The target is a maintenance system killer protein from Prevotellaceae. Its binding site combines strands, a loop and helical segments, and the binder is a 78-residue miniprotein with three helices.

Target sequence: MKEKQRSIHFSEMQRYLDLAYQRKQTVNIKAFRSDGHLVEYRGWLIHHQYWRGGYMRIINPVSHQIRQIPEIFILEVNGMKVYL

Starting binder: SLSEEDKYNDRIAFRFLEEAIRVLEQMIKDLKAENAAVGGDPEIAAEIAELEKNLAKYKRFVAAGGEPGQFLLYLRAN

Folding the sequences together gives this model.
Amino acid sequence: MKEKQRSIHFSEMQRYLDLAYQRKQTVNIKAFRSDGHLVEYRGWLIHHQYWRGGYMRIINPVSHQIRQIPEIFILEVNGMKVYL
Amino acid sequence: SLSEEDKYNDRIAFRFLEEAIRVLEQMIKDLKAENAAVGGDPEIAAEIAELEKNLAKYKRFVAAGGEPGQFLLYLRAN
């Protein structure tokens, strides 16, 4: 079994999420909420990226819930820890 | 009381605190414009209020000279 990538640089994460958006692929995101609590979004789609605003919108394809996430609040994507 | 993972994440969040403030301000601005465009939506207004409350905590943490390793606990407690 191939060793999975454990971490991803922030700029690579941005490109990774852009590719997931373009390919209509779901992602698993672990992030901070603005209140400091951790949350995990399992199986969500990238709805829109606000490139100049530094945040994105994700949508749950089942419930259709929409959330706004600052990109700097993202801690993990698909099990890969984000670093600088 | 923070786990090792939370300590690492706290250091990352603390390092980008000024950028976090700028992004939260932009998100609030965008949501206010959307709320005005739809003529006022209680759910959008509630999200704005929550973001403004938490943004104020970030600014207070910065103004008080908050230390690395204390940021996540500060947000959760205040």
């Amino acid at each position: 079994m191939k060793e999975k990538q454990r971490s991803i640089h922030f700029s690579e994460m941005q490109r990774y999420l852009d590719l997931a958006y373009q390919r209509k692929q779901t992602v698993n995101i672990k992030a901070f909420r603005s209140d400091g609590h951790l949350v995990e979004y399992r199986g969500w789609l990238i709805h829109h990226q606000y490139w100049r605003g530094g945040y994105m919108r994700i949508i749950n394809p089942v419930s259709h819930q929409i959330r706004q996430i600052p990109e700097i609040f993202i801690l993990e994507v698909n099990g890969m820890k984000v670093y600088l | 009381s923070l786990s090792e993972e939370d300590k690492y994440n706290d250091r990352i969040a603390f390092r980008f605190l000024e950028e976090a403030i700028r992004v939260l301000e932009q998100m609030i601005k965008d949501l206010k414009a959307e709320n005005a465009a739809v003529g006022g939506d209680p759910e959008i207004a509630a999200e704005i209020a929550e973001l403004e409350k938490n943004l104020a905590k970030y600014k207070r943490f910065v103004a008080a000279g908050g230390e690395p390793g204390q940021f996540l606990l500060y947000l959760r407690a205040n």

The site runs from target Phe32 and the turn at Ser34 to His37, across nonpolar Pro70, Ile72 and Phe73, to Tyr55, Arg57 and Gln68. Nothing here is measured; every structure and outcome is a computed prediction.

## Trial 1: E50M + Y58F

The E50M + Y58F variant is predicted to bind more weakly than the starting design, which remains the current lead. In binder helix 2, Met50 gives up a salt bridge to target Arg33. Binder Phe58 still rests against target Ser34 and Phe73, but lacks the hydroxyl that bonds to the Ser34 backbone. Either polar loss could be responsible.

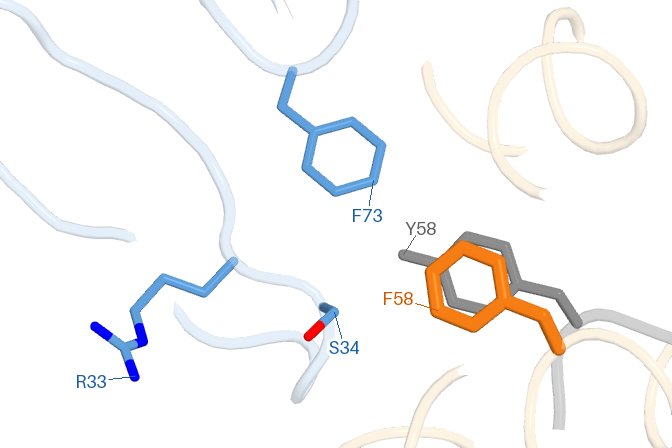
Y58F beside target Arg33, Ser34 and Phe73, with the old side chain gray, the new one orange and target residues blue. Dashes in these pictures mark polar contacts in a single prediction; the text counts only contacts that most of the models share.

## Trial 2: V23Y + E47R

With V23Y + E47R included, the binder is expected to fall far short of the current lead. Val23 in binder helix 1 fits against target Gly54 and Pro70, while Glu47 in helix 2 hydrogen-bonds to target Gln68. The variant cannot be placed reliably, so crowding by tyrosine and loss of that bond are only possible explanations.

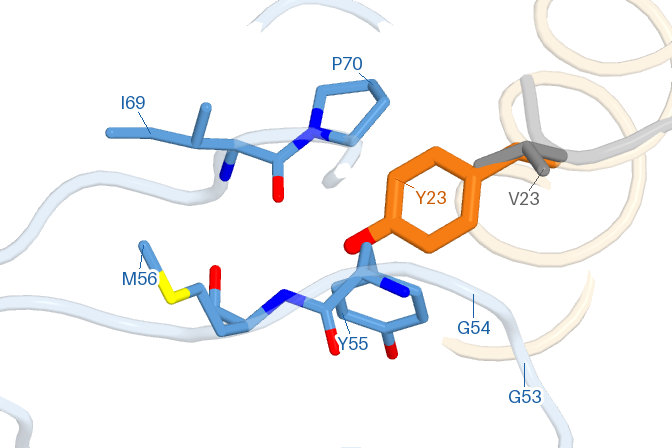
V23Y, overlaid on the earlier pose, near target Gly54, Tyr55 and Pro70.

## Trial 3: E19P + R22K

With E19P + R22K, predicted association seems to hold, and the current lead stays. In binder helix 1, Pro19 only grazes target Ile72, which the glutamate lay against, and position 22 makes no lasting contact either way. Gains and losses elsewhere may offset one another.

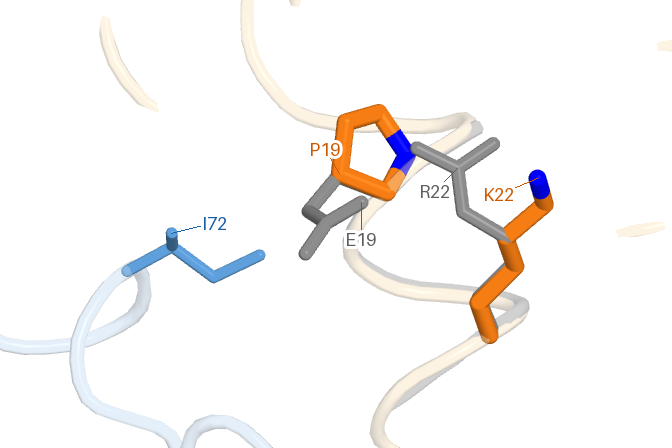
E19P + R22K, shown with target Ile72.

## Trial 4: E5Q + R15W

E5Q + R15W likely makes a tighter binder, by prediction, and both helix 1 mutations are carried forward. Binder Glu5 lies near target Glu76, whereas neutral Gln5 avoids that like-charge pairing and brushes target Leu38 and Leu75. Binder Trp15 loses the arginine's contact with target Leu84. Relief of repulsion is a plausible cause, although neither mutation is tested alone.

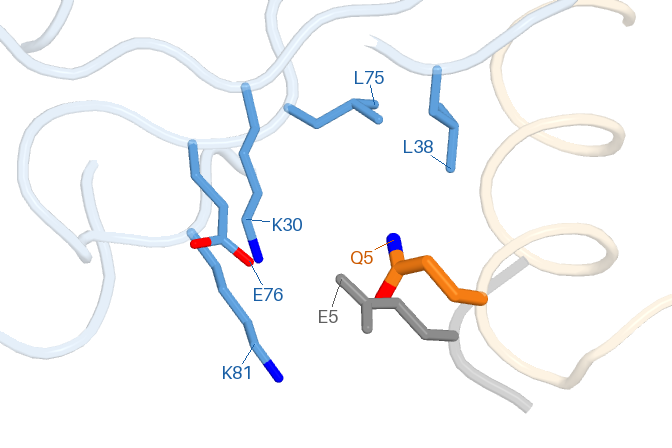
E5Q among target Leu38, Leu75 and Glu76.

## Trial 5: M27S + L75K

For M27S + L75K, the prediction is greatly weakened binding relative to the current lead, with no dependable binding geometry. Met27 in binder helix 1 spans target Tyr55, Gln68 and Pro70, and serine is probably too short to replace it. In helix 3, a charged lysine displaces the leucine lying against target Asp35 and Gly36.

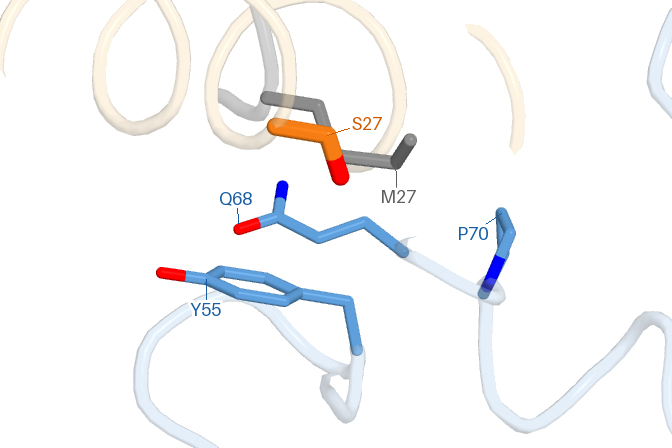
M27S with target Tyr55, Gln68 and Pro70.

## Trial 6: Y58K + R76H

Carrying Y58K + R76H, the modelled complex appears far less stable than that of the current lead. Binder Tyr58 and Arg76 hydrogen-bond to the backbone of target Ser34 and Gly36, respectively. Replacing both may release the turn, though the variant's placement is too uncertain to show this.

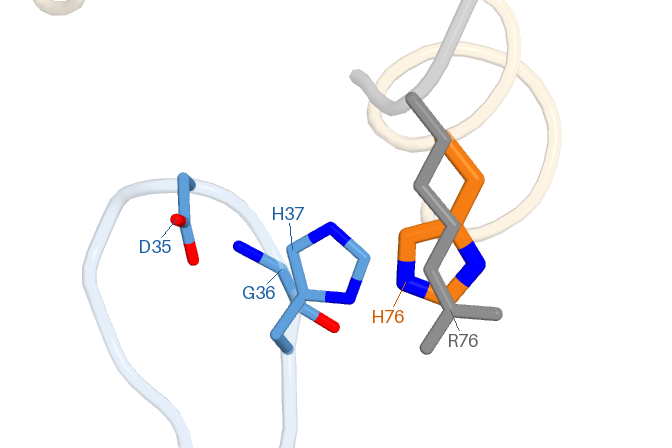
R76H, overlaid on the earlier pose, near target Asp35, Gly36 and His37.

## Trial 7: N54F + Y58F

Against the current lead, the N54F + Y58F variant is predicted to bind much more weakly. Binder helix 2 loses both hydrogen bonds to target Ser34. Binder Phe54 lies against target Ser34 and Phe73, but Phe58 disengages and the binder shifts. Aromatic packing seems a poor substitute for polar bonds here.

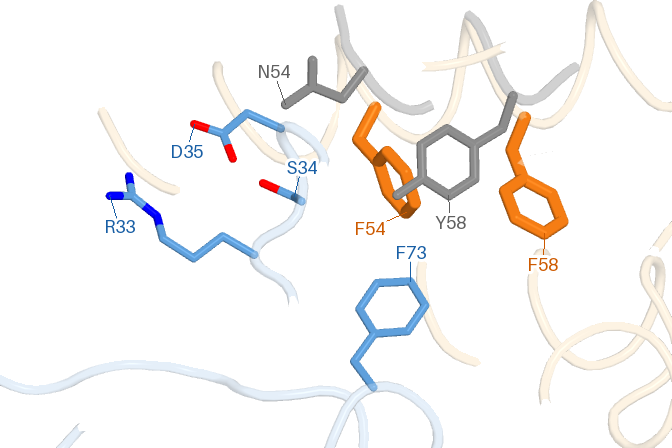
N54F + Y58F near target Ser34, Asp35 and Phe73.

## Trial 8: F16N + Y58R

With F16N + Y58R included, the binder is expected to outbind the current lead, and both mutations are kept. Binder Arg58 preserves the bond to the target Ser34 backbone without the ring's packing. Asn16 in helix 1 retains contact with target Ile72 but leaves Leu84. Elsewhere, binder Leu24 meets target Phe73, binder Asn9 moves from target Leu75 to Phe32, and binder Glu50 loses its salt bridge. The repacking may outweigh the losses.

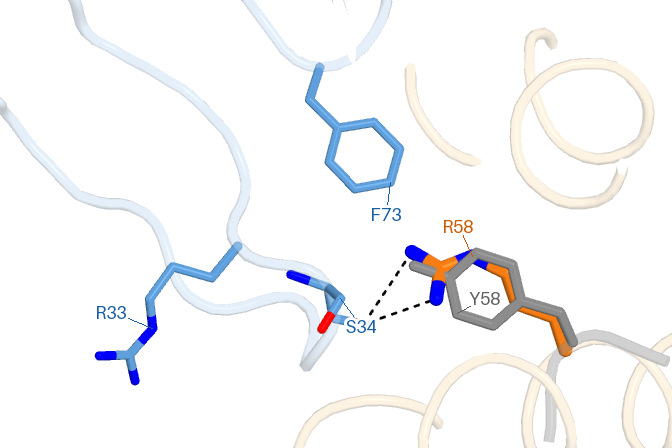
Y58R beside target Arg33, Ser34 and Phe73.

## Trial 9: L72R + R76V

With L72R + R76V, predicted association deteriorates sharply. In binder helix 3, Leu72 covers target Phe32 and Gly36, and Arg76 holds target Asp35 to His37. Neither replacement keeps a steady contact, presumably because arginine suits the nonpolar patch poorly and valine lacks reach and a polar tip.

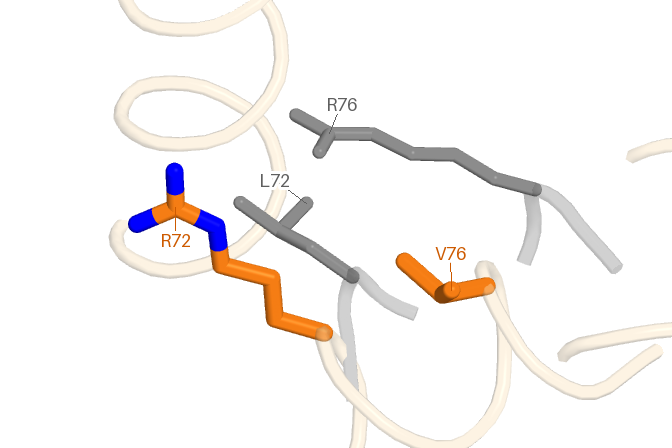
L72R + R76V, with the old binder overlaid on the new pose.

## Trial 10: E47R + L72M

E47R + L72M is predicted to make a far looser binder than the current lead. Binder Arg47 trades the hydrogen bond to target Gln68 for contact with Tyr55. Binder Met72 leaves target Phe32 and Gly36 for Leu38, suggesting that hydrophobicity alone does not reproduce leucine's fit.

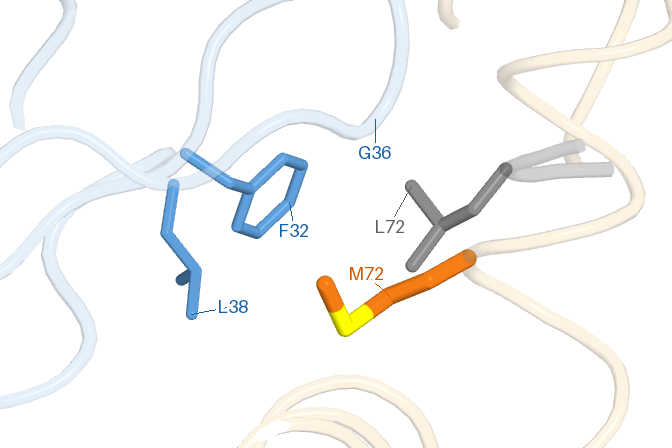
L72M with target Phe32, Gly36 and Leu38.

## Trial 11: V23L + E47N

For V23L + E47N, computed binding is greatly weakened. Binder Asn47 still hydrogen-bonds to target Gln68, but the binder sits differently, with position 23 moving from target Gly54 and Pro70 to Phe10, Ile72 and Leu84. As in trial 2, the valine's niche may not accept a larger side chain.

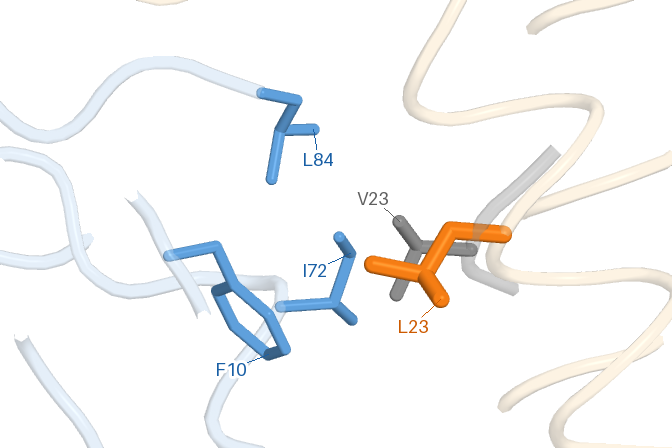
V23L near target Phe10, Ile72 and Leu84, with the old binder overlaid on the new pose.

## Trial 12: A20I + D30Q

Carrying A20I + D30Q, the modelled complex appears far less stable and has no well-defined arrangement. In binder helix 1, Ala20 sits against target Phe73, and Asp30 hydrogen-bonds to target Tyr55. Isoleucine may crowd the first contact, and the longer glutamine may disturb the second.

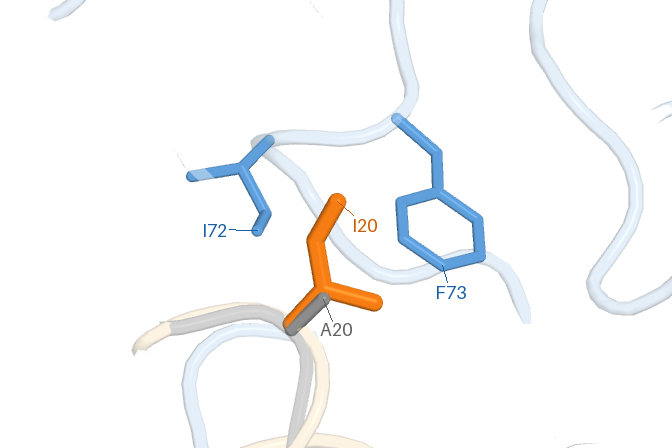
A20I, overlaid on the earlier pose, beside target Ile72 and Phe73.

## Trial 13: R58Q + R76E

The R58Q + R76E variant is predicted to bind much more weakly than the current lead. Binder Gln58 keeps the bond to target Ser34, whereas binder Glu76 loses the bond to target Gly36 and only skims Asp35 and His37. Glutamate cannot donate to a backbone carbonyl and may be repelled by Asp35, though both mutations could contribute.

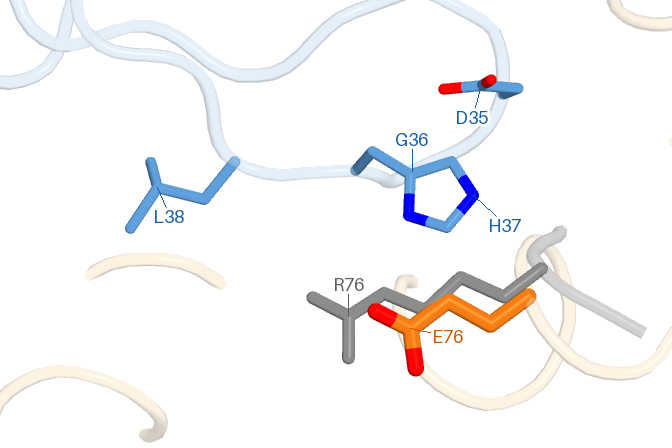
R76E near target Asp35, Gly36 and His37.

## Trial 14: L17A + R58Y

With L17A + R58Y included, the binder is expected to underperform the current lead by a wide margin. Binder Tyr58 keeps its hydrogen bond and regains contact with target Ser34 and Phe73, while binder Asn9 leaves target Phe32. The contacts explain little. Leu17 in binder helix 1 has no steady target partner, so shortening it may loosen the binder's own fold.

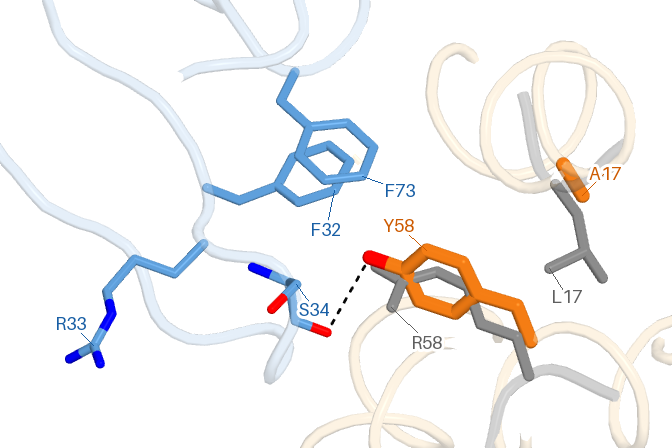
L17A + R58Y with target Phe32, Ser34 and Phe73.

## Trial 15: D6E + E19P

With D6E + E19P, predicted association seems to improve, and the variant becomes the current lead. In binder helix 1, position 6 stays clear of the target, and Pro19 lies against target Ile72 as the glutamate did. These contacts do not account for the gain, and E19P brought none when paired with R22K.

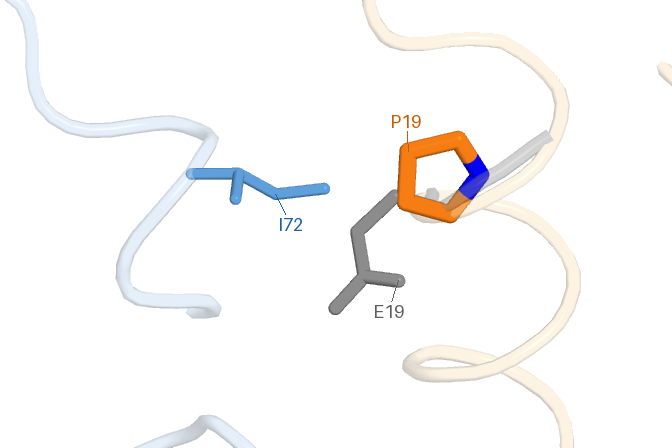
E19P beside target Ile72.

## Trial 16: E47H + E50A

E47H + E50A is predicted to make a much looser binder. Binder Ala50 removes a negative charge near target Asp35, but binder His47 exchanges the bond to target Gln68 for contact with Tyr55, and the binder docks differently. Any electrostatic relief appears insufficient to compensate.

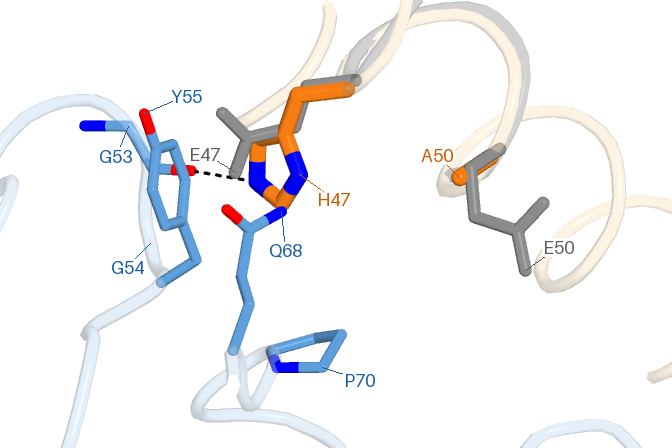
E47H + E50A near target Tyr55, Gln68 and Pro70, with the old binder overlaid on the new pose.

## Trial 17: A20G + Q70T

For A20G + Q70T, computed binding is about unchanged, and neither mutation is kept. Binder Gly20 only brushes target Ile72 and Phe73, and loop position 70 remains without a steady contact. Binder Arg58 now meets target Phe73, perhaps making up for the missing methyl group.

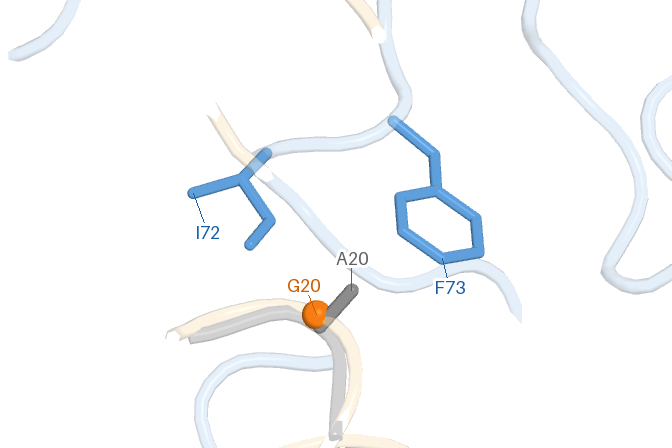
A20G beside target Ile72 and Phe73.

## The final design and what the target wants

The best design comes from trial 15. It carries E5Q + D6E + R15W + F16N + E19P + Y58R and is predicted to bind far better than the start.

Final binder: SLSEQEKYNDRIAFWNLEPAIRVLEQMIKDLKAENAAVGGDPEIAAEIAELEKNLAKRKRFVAAGGEPGQFLLYLRAN

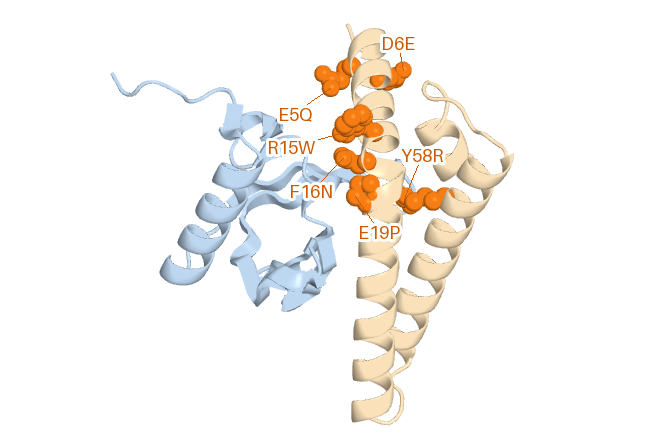
The final complex, with the target pale blue, the binder pale orange and side chains that differ from the start as orange spheres.

Along binder helix 1, the predictions favor a small residue at 20 and leucine at 24 against target Phe73, compact valine at 23 against target Pro70, and long, nonpolar methionine at 27 across target Tyr55, Gln68 and Pro70. Binder Asn16 and Pro19 meet target Ile72, while binder Asn9, Ala13 and Leu72 cover target Phe32.

Around this packing, they favor polar partners. Binder Asp30, Glu34 and Glu47 engage target Tyr55, Arg57 and Gln68, respectively. Binder Asn54 and Arg58 hydrogen-bond to target Ser34, and binder Arg76, beside Leu75, holds target Gly36.

They disfavor added bulk at binder positions 20 and 23, shortening at 17 and 27, phenylalanine at 54 and 58, positive charge at 72 and 75, negative charge at 5, and the tested replacements of Glu47 and Arg76. Because every trial pairs two mutations, each of these preferences remains an inference.